The target was a thiamine biosynthesis protein from Thalassionema, or possibly one domain of it, and the binder was a nanobody of 126 residues.

Target sequence: MNKTFSLNGKKFLIKKNVTLKEIINYFDYQKTLSIVEYNNLISNSDKWQNIEINLNDKIEIISIVGGG

Starting nanobody: DVQLVESGGGLVQAGGSLRVSCAASGRTSSIKAMGWFRQAPGKEREFVAAIDLSDGDTYYADSVKGRFTISRDSAKNTVYLQMNSLKPEDTAVYYCAAATGFFIGPDGIIYPLDYWGQGTQVTVSS

Predicted structure:
Amino acid sequence: MNKTFSLNGKKFLIKKNVTLKEIINYFDYQKTLSIVEYNNLISNSDKWQNIEINLNDKIEIISIVGGG
Amino acid sequence: DVQLVESGGGLVQAGGSLRVSCAASGRTSSIKAMGWFRQAPGKEREFVAAIDLSDGDTYYADSVKGRFTISRDSAKNTVYLQMNSLKPEDTAVYYCAAATGFFIGPDGIIYPLDYWGQGTQVTVSS
């Protein structure tokens, strides 16, 4: 049990290492038009595989095609 | 499901010690990990410490490392946070959290913290 992050306000614990790409893939956000904010900065998909989640990282996922 | 109740908060002088407890009830055999978070007024809830209940592995935020110790009493389904050398900056509501599920990725495990206690206030005066 090494790290924690939040995703849209929900808290998670991580054991070992997890990348931003793995989190986005697990929750299946890649298949929609979504904006990813990593620590309050927009993060493009070409960077996700190289971003290892650190302590208290904050991830916000905003879907722009989920308009209802 | 799982209910978590924190206790042991209070007022303590800087440099002092306090132990907070989190008692789990309900489906406690399903709990995979437990942790402590804290929230000071006007701030986001931040990680303090966690324990993996399968192997006893522990982890601490850098700000508390060496001062705080997380432990458990498996006979009582209780997790403790021993807080030593307390500072005014440690003043917060302390929340217990638990995960009953997990997700396995290529290089790690993610524990969703779906269960939370109501919190216990810790106030450190100067």
């Amino acid at each position: 049990m090494n790290k924690t992050f939040s995703l849209n306000g929900k808290k998670f614990l991580i054991k070992k290492n997890v990348t931003l790409k793995e989190i986005i893939n697990y929750f299946d956000y890649q298949k929609t038009l979504s904006i990813v904010e990593y620590n309050n900065l927009i993060s493009n998909s070409d960077k996700w595989q190289n971003i290892e989640i650190n302590l208290n990282d904050k991830i916000e996922i905003i879907s722009i095609v989920g308009g209802g | 499901d799982v209910q978590l109740v924190e206790s042991g908060g209070g007022l303590v002088q800087a440099g002092g010690s306090l132990r907070v407890s989190c008692a789990a009830s309900g489906r406690t055999s399903s709990i995979k990990a437990m942790g402590w978070f804290r929230q000071a007024p006007g701030k986001e809830r931040e990680f303090v410490a966690a324990i993996d209940l399968s192997d006893g592995d522990t982890y601490y935020a850098d700000s508390v490392k060496g001062r705080f110790t997380i432990s458990r009493d498996s006979a009582k389904n209780t997790v403790y946070l021993q807080m030593n050398s307390l500072k005014p900056e440690d003043t917060a509501v302390y929340y217990c959290a638990a995960a009953t599920g997990f997700f396995i990725g290529p290089d790690g495990i993610i524990y969703p913290l779906d269960y939370w206690g109501q919190g216990t206030q810790v106030t450190v005066s100067s």

The site comprised the target's N-terminus, strand residues including Lys10 to Lys15, the following loop, and a helix bearing Glu22 and Tyr26. Numbering is sequential along each chain, not by antibody convention. All structures and binding changes were computed, and none was measured in the laboratory. Each mutant was built from the best design so far, called the working design, and every mutation was in the binder.

## Mutant 1

I110L+Y111S altered CDR3, where Ile110 lay against target Phe5, Phe12 and Val18, and Tyr111 met target Leu13 through both packing and a backbone hydrogen bond. Relative to the working design, the pair greatly weakened the predicted association. No reliable complex emerged. Serine probably gave up packing on Leu13, although leucine's different branching may also have mattered.

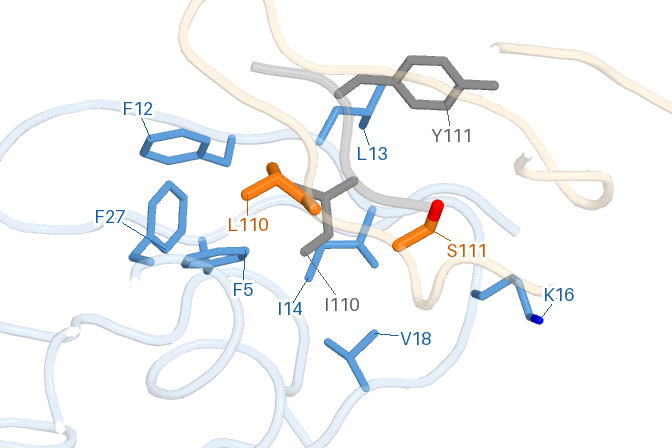
I110L+Y111S near target Phe5, Phe12, Leu13 and Val18, with old side chains gray, new ones orange and target residues blue. Each close-up shows one of several predicted models, with close polar atoms joined by dashes; the discussion ignores those that don't recur across predictions.

## Mutant 2

F103Y+D114I changed Phe103, which rested on target Tyr26, and Asp114, which formed a salt bridge with target Lys10. With these CDR3 mutations, recognition was expected to deteriorate sharply. The binder could not be placed with confidence. An added hydroxyl at a hydrophobic contact, the lost charge, or both may have been responsible.

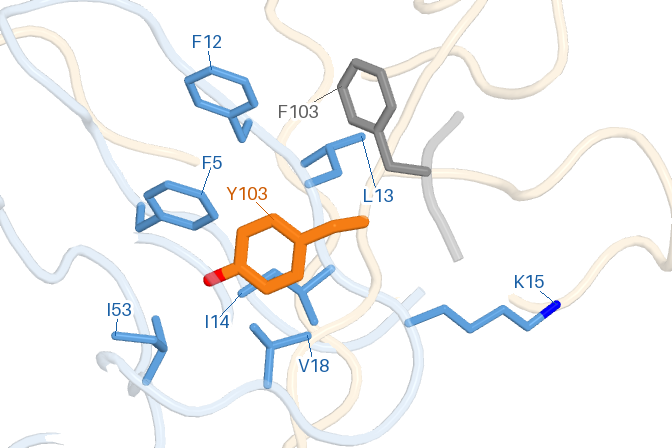
F103Y, superimposed on the earlier pose, with target Phe5, Phe12 and Ile14.

## Mutant 3

P106L+L113Y replaced Pro106, which touched target Glu22, and Leu113, which lay along target Lys11, Phe12 and Leu13 and hydrogen-bonded to the Lys11 backbone. Introduced into CDR3, the pair was a major setback for predicted binding. No dependable pose resulted. Tyrosine may have been too large for the space leucine filled.

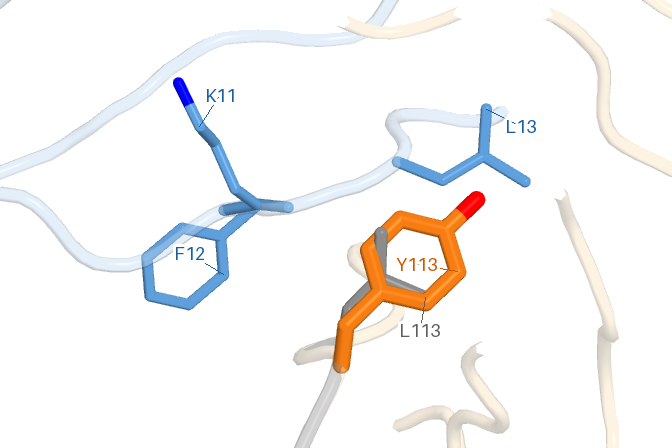
L113Y with target Lys11, Phe12 and Leu13.

## Mutant 4

Y111Q+P112D removed the rings that contacted target Leu13 and Phe12, respectively. When it was tried, modelled binding dropped steeply. The geometry remained uncertain, but polar side chains were plausibly poor partners for these hydrophobic neighbours.

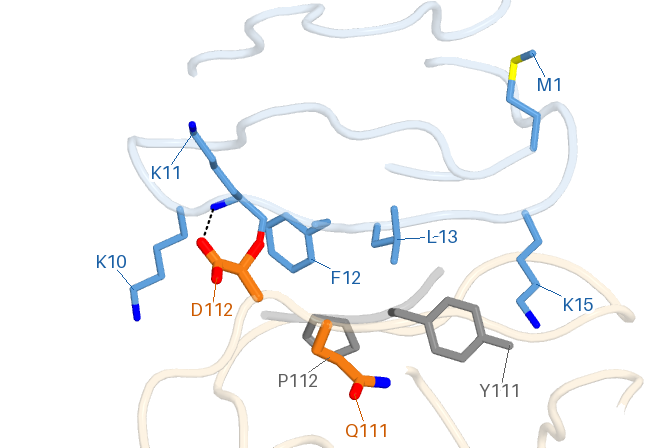
Y111Q+P112D with target Lys11, Phe12 and Leu13.

## Mutant 5

D55E+P106S+D107L+G108F altered CDR2 Asp55, salt-bridged to target Lys15, and CDR3 Pro106, beside target Glu22, along with Asp107 and Gly108, both hydrogen-bonded to the target Asn17 backbone. The set left the predicted association far weaker than the working design's. No credible complex was found. Bulky residues may have distorted the loop at Asn17, though no mutation could be singled out.

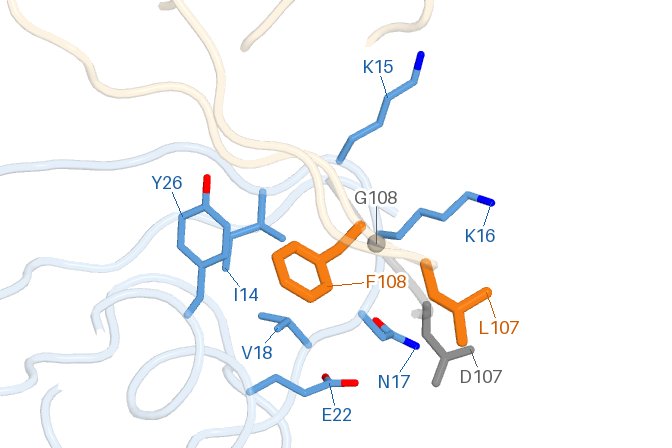
G108F and D107L with target Lys16, Asn17 and Val18.

## Mutant 6

F103Y+L113P revisited the contact with target Tyr26 and the leucine bonded to target Lys11. Recognition was predicted to suffer severely, and the binder's placement was unresolved. Proline lacks an amide hydrogen and restricts the backbone, so it may have disrupted pairing with the target strand. The share due to F103Y remained unknown.

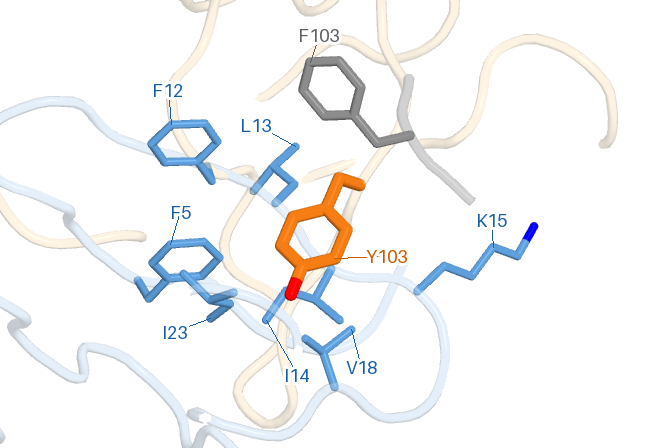
F103Y, laid onto the earlier pose, with target Phe5, Phe12 and Ile23.

## Mutant 7

Y59I+G108L changed CDR2 Tyr59, which covered target Met1 and Asn2, and the glycine bonded to target Asn17. The pair was a clear setback for computed binding.

Ile59 touched target Asn2 and Lys3, while Leu108 reached target Val18. Binder residues 107 and 108 lost their backbone bonds to Asn17, and Pro106 left Glu22. Ile110 exchanged target Phe5 for Ile14 and Tyr26, and Tyr111 gained target Lys15. The loop had apparently shifted, perhaps because it needed a backbone shape that glycine adopts most easily.

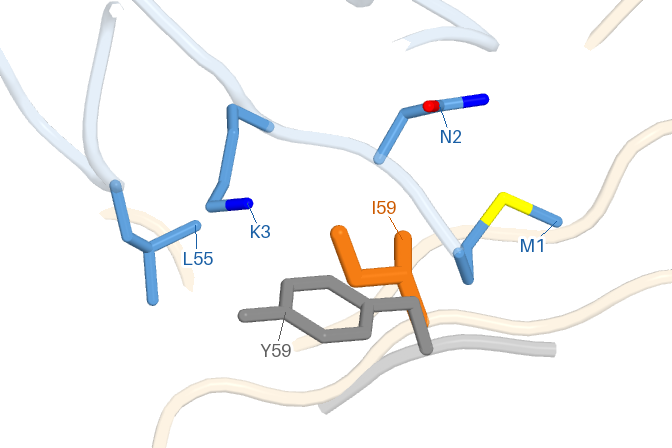
Y59I with target Met1, Asn2 and Lys3.

## Mutant 8

A33H+G108P replaced CDR1 Ala33, which only grazed target Leu13, and Gly108 at target Asn17. Modelled binding fell a long way, leaving no trustworthy pose. Rigid proline was probably a poor substitute for flexible glycine, and histidine may have added crowding.

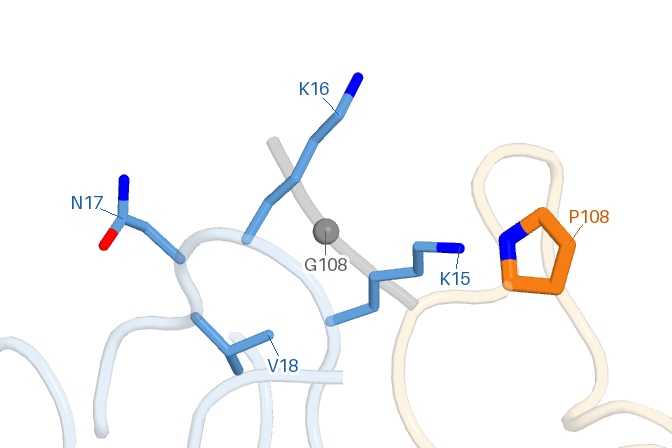
G108P, overlaid on the earlier pose, with target Lys16, Asn17 and Val18.

## Mutant 9

Y59F+G108Q+P112M+D114Y changed residues contacting target Met1 and Asn2, Asn17, Phe12 and Lys10, respectively. Against the working design, it markedly weakened the predicted association. No convincing arrangement emerged. Loss of the glycine again offered an explanation, as did loss of the acid facing Lys10.

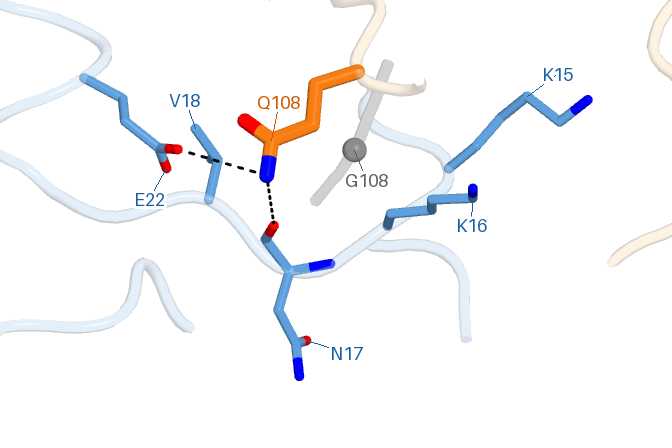
G108Q with target Lys16, Asn17 and Val18.

## Mutant 10

A99D+I109F+I110A+Y111S altered CDR3 Ala99, which had no consistent target contact, Ile109, which paired with the target Lys15 backbone, and the hydrophobic Ile110 and Tyr111. Recognition was expected to worsen greatly. The complex was poorly defined. Shortening residues 110 and 111 presumably removed much of the packing on target Phe5, Phe12, Leu13 and Val18.

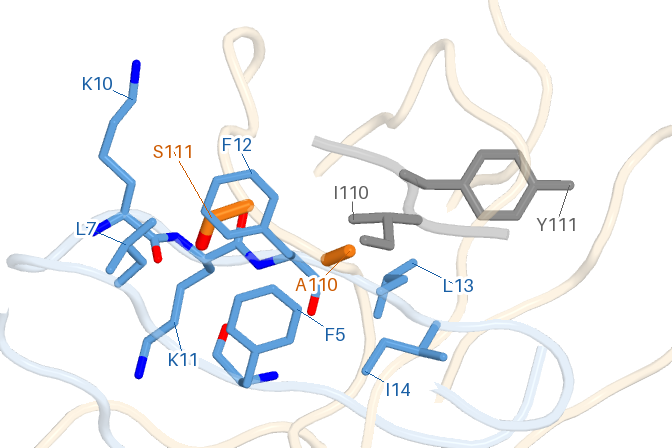
I110A+Y111S, superimposed on the earlier pose, with target Phe5, Phe12 and Leu13.

## Mutant 11

A50F+D57S+G108A+Y111A changed two CDR2 residues, Ala50 against target Leu13 and Asp57 at the fringe of target Lys15, together with Gly108 at Asn17 and Tyr111 at Leu13. The combination was a heavy setback for predicted binding. No pose could be trusted. Any space opened by removing tyrosine was apparently not usefully filled by Phe50, though the glycine was also gone.

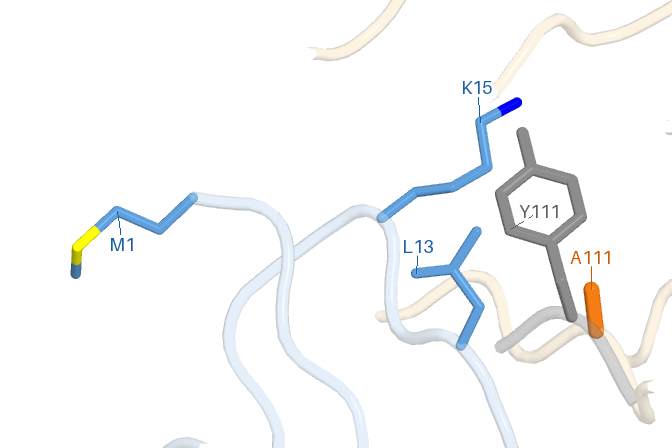
Y111A with target Met1, Leu13 and Lys15.

## Mutant 12

Y111E+P112G again replaced the residues facing target Leu13 and Phe12. Computed binding dropped sharply, and the binder found no well-defined position. Glutamate brought charge to a hydrophobic surface and glycine offered no side chain, so both contacts were probably impaired.

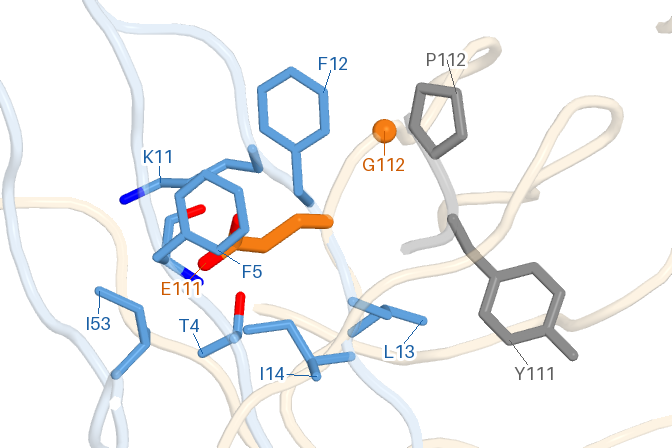
Y111E+P112G, laid onto the earlier pose, with target Phe12 and Leu13.

## Mutant 13

I51F+P106D changed CDR2 Ile51, which made no regular target contact, and Pro106, which touched target Glu22. Relative to the working design, the pair strengthened the predicted association and was carried forward.

Phe51 stayed clear of the target. Asp106 made a backbone hydrogen bond to Glu22, Asp107 kept a hydrogen bond to Asn17, now no longer between backbones, and Ala50 lost target Leu13. Replacing proline frees an amide hydrogen, which may have helped despite the neighbouring negative charges. Yet leucine and serine also offered one and had fared badly in other combinations, so the contacts did not fully explain the gain.

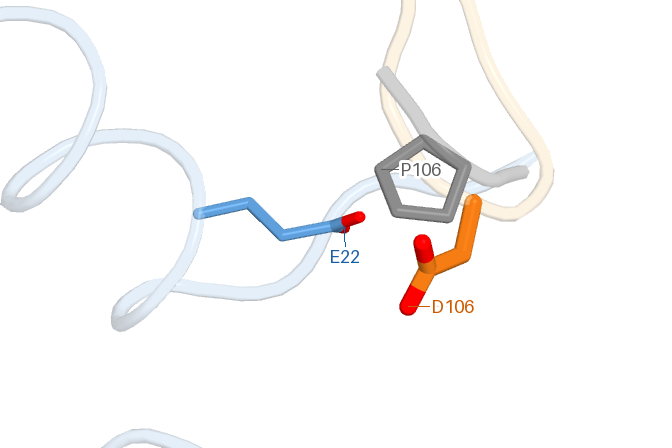
P106D with target Glu22.

## Mutant 14

D52N+D107A+I110L+D114N neutralized Asp52, which met target Met1 and Lys15, Asp107, bonded to Asn17, and Asp114, paired with Lys10. It also reshaped Ile110 against Phe5, Phe12 and Val18. Recognition was predicted to deteriorate drastically, with no reliable complex. Losing acids opposite a lysine-rich strand was a plausible cause, although I110L had now featured in both this decline and the first.

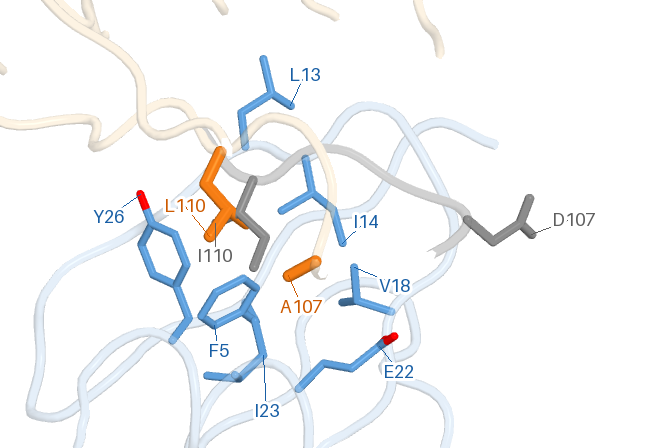
I110L and D107A with target Phe5, Val18 and Glu22.

## Mutant 15

D57E+I104K+I109V+I110V changed Asp57, marginally near target Lys15, and CDR3 Ile104, without steady contact. It also shortened Ile109, backbone-bonded to Lys15, and Ile110, against Phe5, Phe12 and Val18. The set improved predicted binding and became the working design.

Both valines preserved their predecessors' contacts, Glu57 and Lys104 made no lasting ones, and Phe103 gained target Ile23. Valine, like isoleucine, is beta-branched and suits an extended backbone. Its smaller size may have allowed a closer fit, but no mutation was isolated.

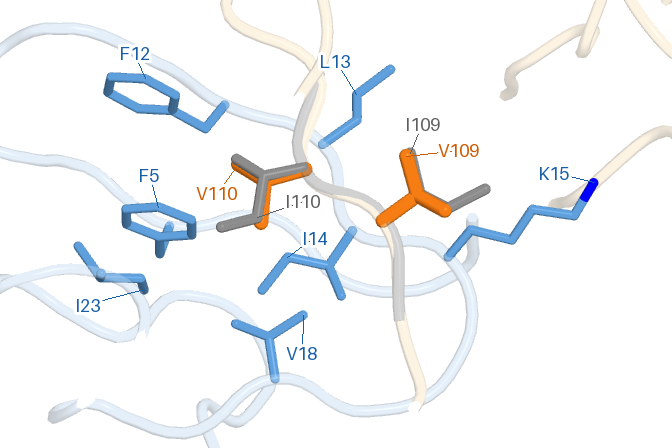
I110V and I109V with target Phe5, Phe12, Lys15 and Val18.

## Mutant 16

V109W+P112Y enlarged Val109, paired with the target Lys15 backbone, and Pro112, resting on target Phe12. Modelled binding held roughly steady, and the working design was retained.

Trp109 kept the backbone bond and lay against target Lys15 and Lys16. Tyr112 kept Phe12 and both touched and hydrogen-bonded to target Tyr26. Asp107 regained its backbone bond to Asn17, but Asp114 lost its salt bridge with Lys10, which may have offset the gains.

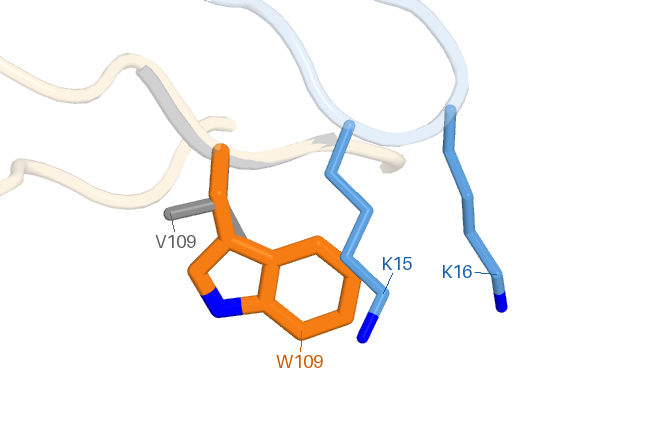
V109W with target Lys15 and Lys16.

## What the target favored

The best design was mutant 15, carrying I51F+D57E+I104K+P106D+I109V+I110V. Its predicted binding was far better than the start's, with moderate confidence in the interface.

Final sequence: DVQLVESGGGLVQAGGSLRVSCAASGRTSSIKAMGWFRQAPGKEREFVAAFDLSDGETYYADSVKGRFTISRDSAKNTVYLQMNSLKPEDTAVYYCAAATGFFKGDDGVVYPLDYWGQGTQVTVSS

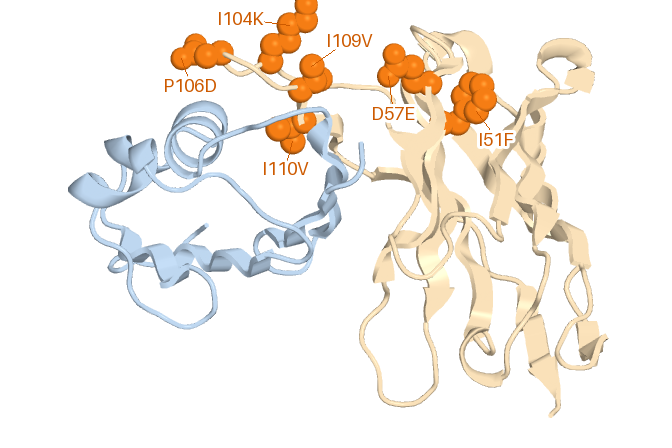
The final complex, with the target pale blue, the binder pale orange and side chains differing from the start as orange spheres.

The predictions favored an extended CDR3 whose residues 109, 111 and 113 paired with the backbone of target Lys15, Leu13 and Lys11. Its preferred side chains were hydrophobic: valine or isoleucine at 110 against Phe5, Phe12 and Val18, tyrosine at 111 and leucine at 113 around Leu13, and phenylalanine at 103 against Ile23 and Tyr26. Framework Phe47 and Trp116 added packing. Larger rings were tolerated together at 109 and 112, without net gain.

At the edges, the predictions favored Gly108 and Asp107 at target Asn17, Asp106 near Glu22, Asp52 and Asp55 facing Lys15, and Asp114 facing Lys10. They disfavored mutants that replaced Gly108 or Leu113, put small or polar residues at 111, or removed the lysine-facing acids. Because mutations always came in combination, each single-position preference remained an inference.